Changing a nanobody against a VapC toxin

The target is a type II toxin-antitoxin system VapC family toxin from a Bacillota bacterium.

Target sequence: MVAVKVIDANIILRFLTNDLPEQANQAASLLQKLEEGMERAWLPDLFLTDIIWVLEGYYQQPRTQIREWITTILSLPGLEFSNKEIALTALDLYVENKIDWSDAFTASQMLAGGIKEIISFDQHFDRVKGVTRIEP

Starting nanobody, numbered sequentially along the chain: QVQLQESGGGLVQAGGSLRLSCAASGSISRINIMGWYRQAPGKQRELLASIFDDGFTIYADSVKDRFTISRDNAKNTVYLQINSLKPEDTAVYYCNSFQIDYSSSYGTYWGQGTQVTVSS

Backbone model:
Amino acid sequence: MVAVKVIDANIILRFLTNDLPEQANQAASLLQKLEEGMERAWLPDLFLTDIIWVLEGYYQQPRTQIREWITTILSLPGLEFSNKEIALTALDLYVENKIDWSDAFTASQMLAGGIKEIISFDQHFDRVKGVTRIEP
Amino acid sequence: QVQLQESGGGLVQAGGSLRLSCAASGSISRINIMGWYRQAPGKQRELLASIFDDGFTIYADSVKDRFTISRDNAKNTVYLQINSLKPEDTAVYYCNSFQIDYSSSYGTYWGQGTQVTVSS
């Protein structure tokens, strides 16, 4: 069995943005190994959040493009993530309900875990069916 | 609150050099991408160079042979060495910081700018 390694957010960013083709090609080689099952890489939840925010805030990418890219990354067999289905649902909330990523991910975790109530001042949670917002 | 303080601008003859500095203070961040932009009169602000936390750098094609961005993490300061200056480099130069903090948010911050004037 191939040992699991952590993949840094910057590796994925270099691949997705192609700012420097040589580094993008190096990242692409690693991702090809993940696709083929030759490597195993764990992407922490925090690093996924960092990737999305850099793409949104620094690279000014639309949420639909971000969803497309992240969905492709999460489809790689050798890429491990805490719960890919929760992330995919969160991407849909992020795009369709227009709530920020951290709230979308939290809401997806709530739905998957059957947790229906959140204590929050952020009215954006009112946009999520199945989640009830309570102010303290 | 993040504050950016630029220095090092001024008047220089064509062919000369300047070293711009931008000291960042304020909130602790998990990710900090710093960069330099410029804006000449009547033109849009343009990216010149950025430097990521891991040392990765991006340069605009127009300046990649003459400008060098660097960073001193201990001083939380970014530098832009600008060499072989031409009159068309005359502009206000701005420091920029994109930051992700520990409170699950991000922000983009700008300095007030420093004037670089290149005489022929």

All structures and outcomes here are computed predictions, and none has been checked by experiment.

Trial 1 applies S104Y/Y106E to the starting design, the first incumbent, and underperforms badly in silico. In CDR3, S104 only grazes the target, while Y106 lies against target W53, E56 and G57 and hydrogen-bonds to that E56. Replacing the ring with an acid beside another acid may be costly, but no reliable pose emerges, and the two changes cannot be separated.

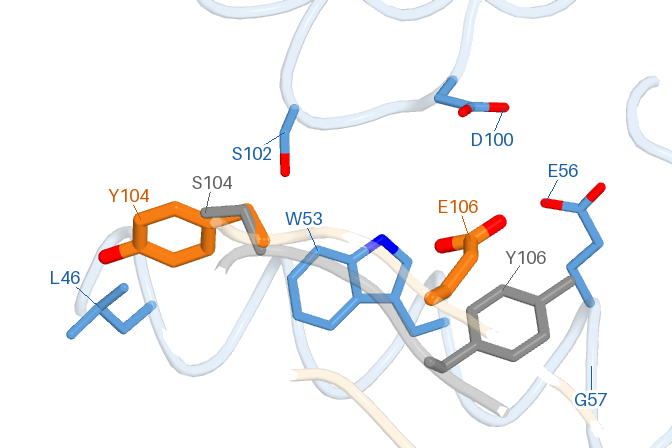
S104Y/Y106E near target W53, E56 and G57, with old side chains in gray, new ones in orange and target residues in blue. Only one of the repeated predictions is pictured each time, with dashes for its possible hydrogen bonds; the text follows the consensus of the predictions, so the two can differ.

Trial 2, S50I, is predicted to destabilize the complex severely. This CDR2 serine touches target Y58 and hydrogen-bonds to it. Isoleucine has no hydroxyl and adds branched bulk that may not fit, though the model gives no dependable structure to confirm this.

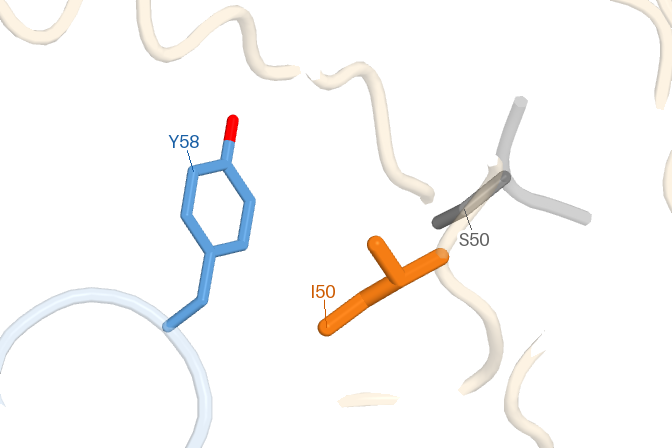
S50I beside target Y58.

Trial 3 makes R30K, which outperforms the incumbent in silico and replaces it. In CDR1, the arginine rests on target L46 and forms a salt bridge with target D50, whereas the lysine makes no lasting contact. Elsewhere, binder F52 reaches target Y59, and binder Y102 gains a hydrogen bond to target D50 and packing on target W53. The smaller side chain may leave Y102 room to settle.

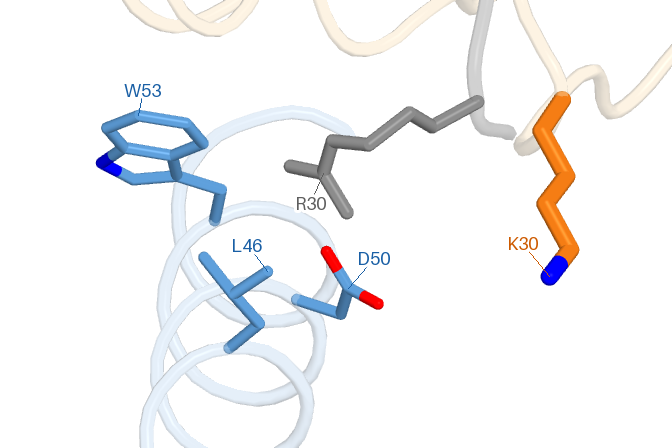
R30K with target L46, D50 and W53.

In trial 4, F56E leaves predicted stability essentially unchanged and is not kept. The CDR2 phenylalanine covers target R14, D19, L20 and Q23. Glutamate retains only the last two but hydrogen-bonds to Q23, while binder I58 picks up target L20. These gains and losses seem to cancel.

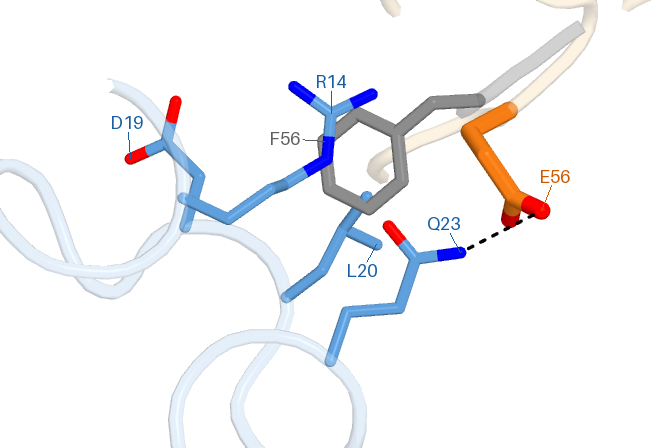
F56E among target R14, D19, L20 and Q23.

Trial 5, I33P, performs on a par with the incumbent in silico, so the isoleucine stays. Either side chain at this CDR1 position touches target Y58. Binder K30 gains a salt bridge to target D8 as binder D54 loses its hydrogen bond to target N10, apparently an even trade.

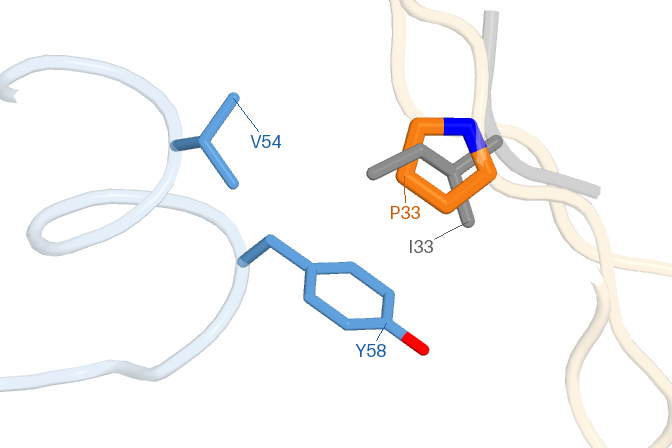
I33P near target V54 and Y58.

With Y106R in trial 6, the prediction is a strongly destabilized complex. Arginine could in principle pair with target E56, yet no credible pose results. The tyrosine's flat ring over target W53 and G57, together with its hydrogen bond, probably offers more than a complementary charge can.

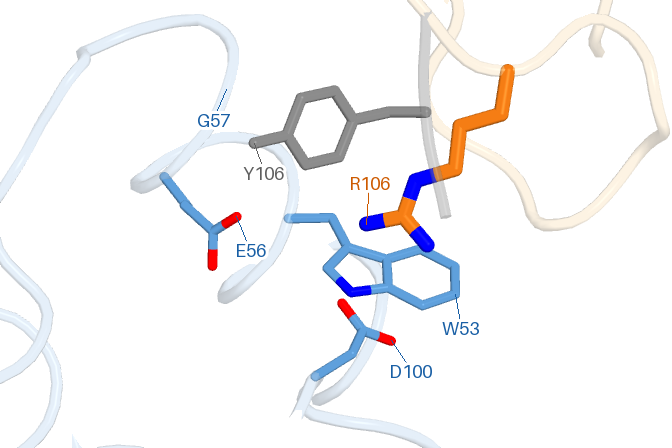
Y106R laid onto the earlier design's pose, with target W53, E56 and G57.

Trial 7, F98Y, falls far short of the incumbent in silico. This CDR3 phenylalanine sits against target V54, G57 and Y58. Tyrosine adds only a hydroxyl, but the model can no longer place the binder with confidence, suggesting a snug site with no room or partner for a polar tip.

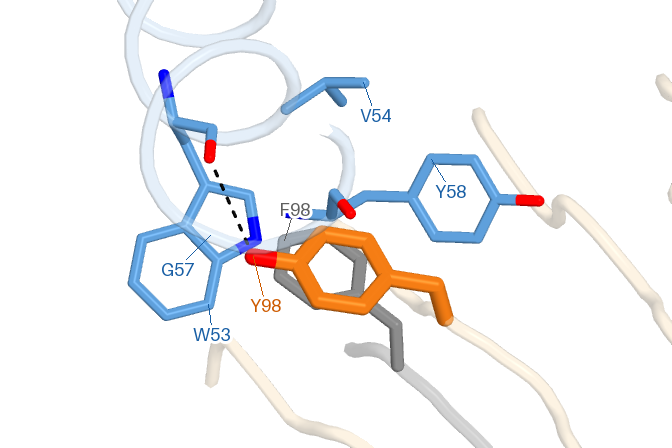
F98Y against target W53, V54, G57 and Y58.

Trial 8 introduces I31Y, which is predicted to stabilize the complex and is carried forward. The CDR1 isoleucine touches only target D50. Tyrosine reaches target V54 and N10 and hydrogen-bonds to the latter, so this site appears to suit a longer side chain that combines a ring with a polar end.

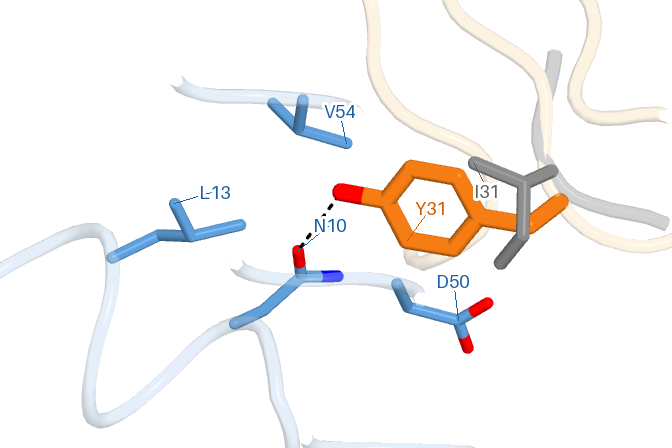
I31Y with target N10, L13, D50 and V54.

In trial 9, F52W/F56E outperforms in silico and becomes the incumbent. Binder F52 by now touches only target R14, while the larger tryptophan spans R14, V54, Y58 and Y59. Binder E56 again hydrogen-bonds to target Q23, and binder I58 gains target L20, although binder S50 loses its hydrogen bond to target Y58 and binder D54 its packing on target N10. The wider aromatic surface is a plausible explanation, since F56E alone was neutral in an earlier design, but F52W is not tested separately and the credit belongs to the pair.

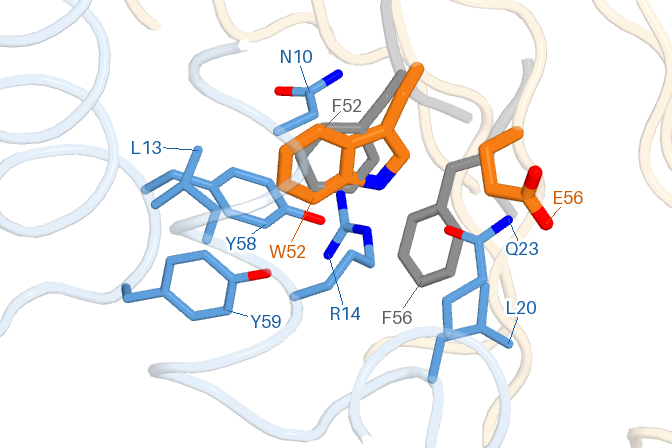
F52W/F56E with target R14, L20, Q23, Y58 and Y59.

Trial 10 combines D53S/F98Y and is predicted to destabilize the complex greatly. Binder D53, in CDR2, hydrogen-bonds to target N10, and F98 still lies on target V54, G57 and Y58. The variant has no trustworthy pose. Because F98Y was already damaging alone, the result says little about D53S.

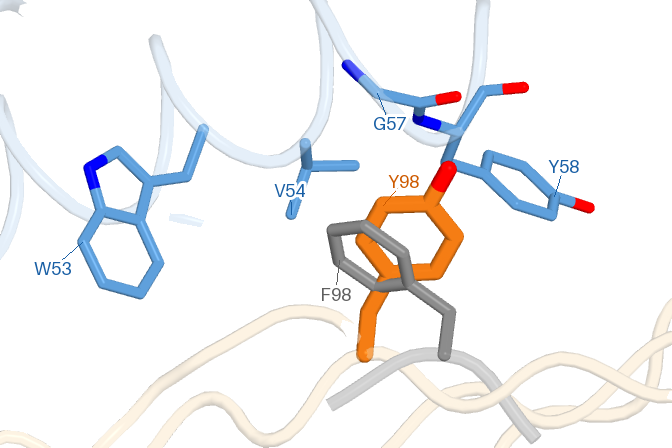
F98Y with target W53, V54, G57 and Y58.

Trial 11, F98V, underperforms by a wide margin in silico. Valine is nonpolar but probably too short to cover target V54, G57 and Y58 as the ring does. Its placement is uncertain, but hydrophobicity alone seems insufficient here.

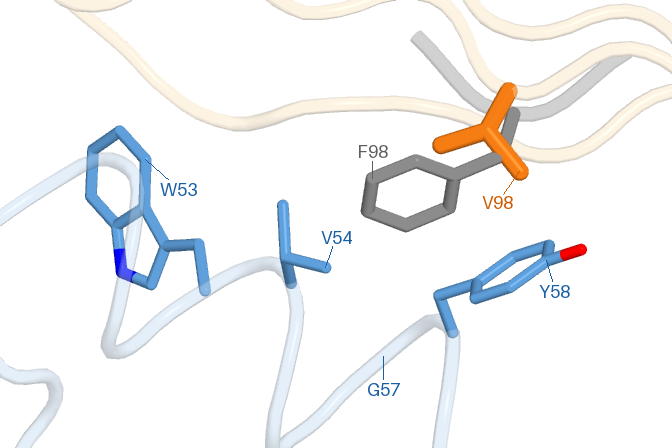
F98V laid onto the earlier design's pose, with target V54, G57 and Y58.

For trial 12, Y102F/Y106R, the model predicts a much less stable complex. Binder F102 lacks the hydroxyl that bonded to target D50 and also leaves target W53. Binder R106 keeps W53 but loses target E56 and G57, forming no salt bridge. Binder Y31 loses its hydrogen bond to target N10, and both Y31 and W52 lose target V54. New packing by binder F98 and I100 does not appear to compensate. Y106R was harmful alone, so the cost of Y102F is unclear.

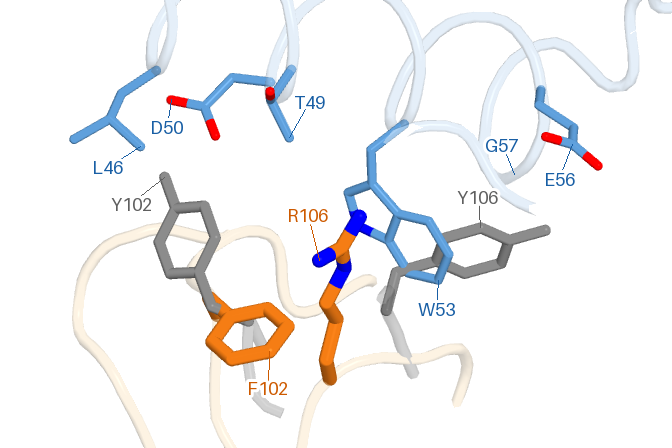
Y102F/Y106R with target D50, W53, E56 and G57.

Trial 13, I100T/Y106L, also underperforms heavily in silico. Binder I100, in CDR3, rests on target D50 and W53, and threonine offers less nonpolar surface. Leucine at 106 has neither the ring nor the hydroxyl that bonds to target E56. Either loss could matter, and no convincing pose is available to distinguish them.

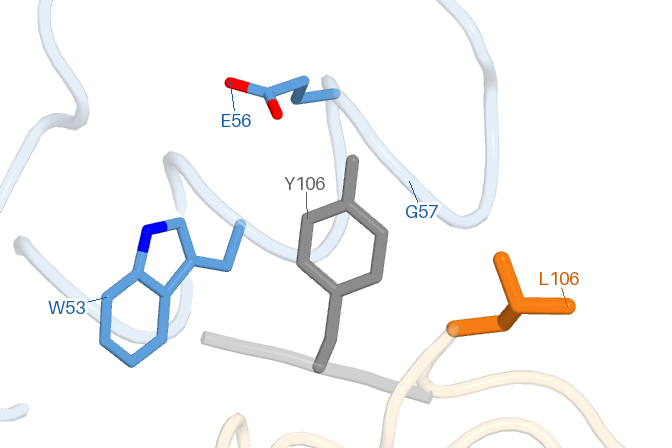
Y106L laid onto the earlier design's pose, with target W53, E56 and G57.

Trial 14 tries F98L and is predicted to destabilize the complex sharply. Leucine is closer in size to phenylalanine than valine is, yet the binding mode is again unresolved. The surface formed by target V54, G57 and Y58 may need a flat ring, particularly over glycine, which has no side chain to shield the backbone.

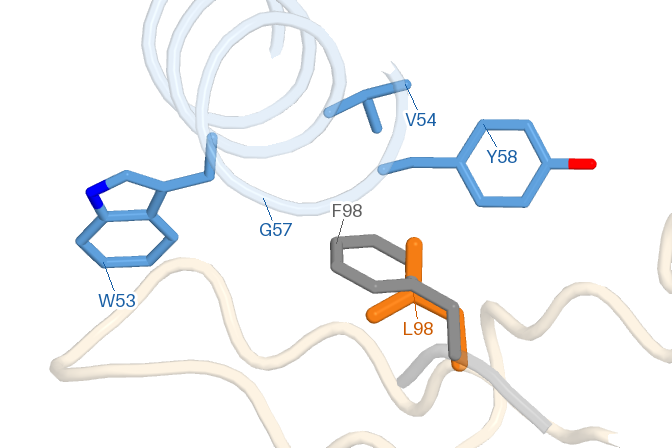
F98L laid onto the earlier design's pose, with target V54, G57 and Y58.

In trial 15, D54Q/Y102T underperforms in silico. Binder D54, in CDR2, hydrogen-bonds to target N10 but sits near the like-charged target D8. Glutamine removes that repulsion and bonds to D8 instead. Meanwhile, binder T102 loses target D50 and W53, and binder S105 also leaves W53. Binder K30 forms a salt bridge with target D50, and binder E56 moves from target Q23 to N10 and R14, adding another. More salt bridges thus do not ensure a better prediction, though neither change is isolated.

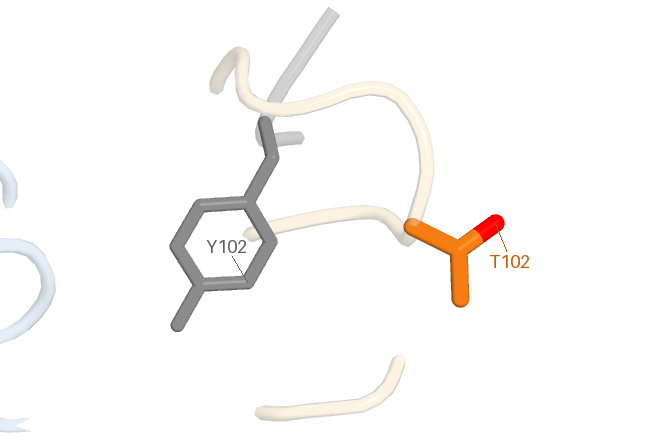
Y102T, with the old binder laid onto the new pose and no target residue close enough to draw.

Trial 16, Y102G, is predicted to destabilize the complex. Removing the side chain eliminates the hydrogen bond to target D50 and the packing on target W53, and binder S105 again loses W53. This single change suggests that the tyrosine both contributes directly and helps hold the loop in place.

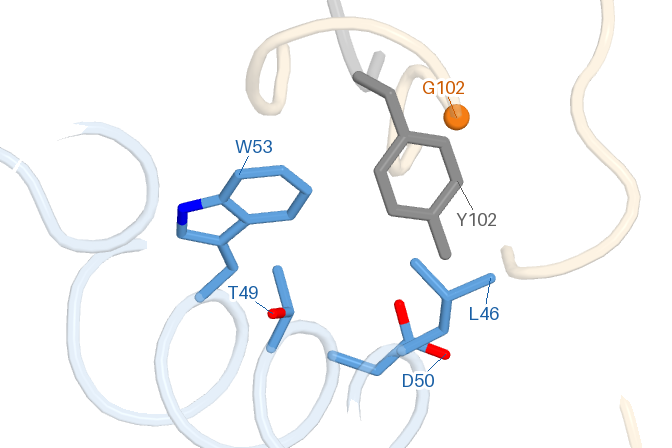
Y102G with target L46, T49, D50 and W53.

Trial 17, F98N, lags far behind the incumbent in silico. The small polar amide is probably a poor substitute for a ring against target V54, G57 and Y58, and the model again settles on no reliable arrangement.

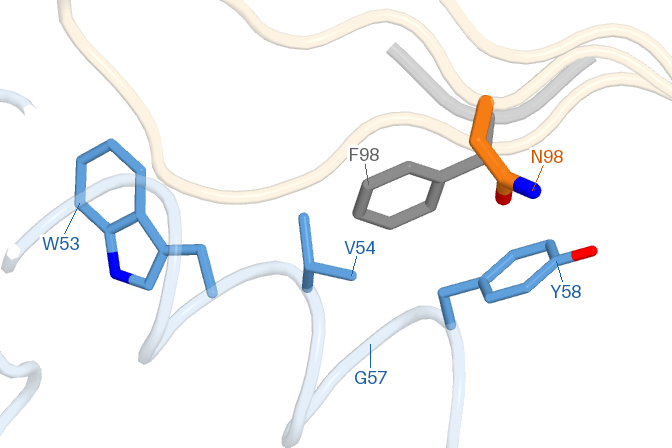
F98N laid onto the earlier design's pose, with target V54, G57 and Y58.

The best design is the incumbent from trial 9, carrying R30K/I31Y/F52W/F56E. It far outperforms the starting design in silico, and its interface is predicted with confidence.

Final sequence: QVQLQESGGGLVQAGGSLRLSCAASGSISKYNIMGWYRQAPGKQRELLASIWDDGETIYADSVKDRFTISRDNAKNTVYLQINSLKPEDTAVYYCNSFQIDYSSSYGTYWGQGTQVTVSS

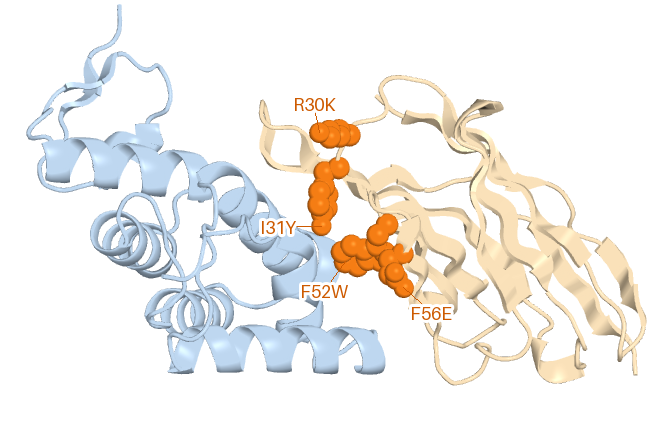
The final complex, with the target in pale blue, the binder in pale orange and side chains that differ from the start as orange spheres.

Against this target, the predictions favor aromatic side chains over the helical patch formed by its W53, V54, G57 and Y58. Binder position 98 needs phenylalanine, as tyrosine, valine, leucine and asparagine all fare much worse. Tyrosine is preferred at binder positions 31, 102 and 106, where the ring packs while hydrogen bonds form to target N10, D50 and E56, respectively. Binder I100 adds nonpolar contact with target W53, and tryptophan at 52, adopted together with glutamate at 56, spans target R14, V54, Y58 and Y59.

There is more latitude at binder positions 33 and 56, where proline and glutamate are each tolerated, and at 30, where lysine is favored over a salt-bridging arginine. The predictions argue against branched bulk at binder position 50, against stripping the side chain from 102, and against trading the ring at 106 for a charge, even one that looks complementary to the target.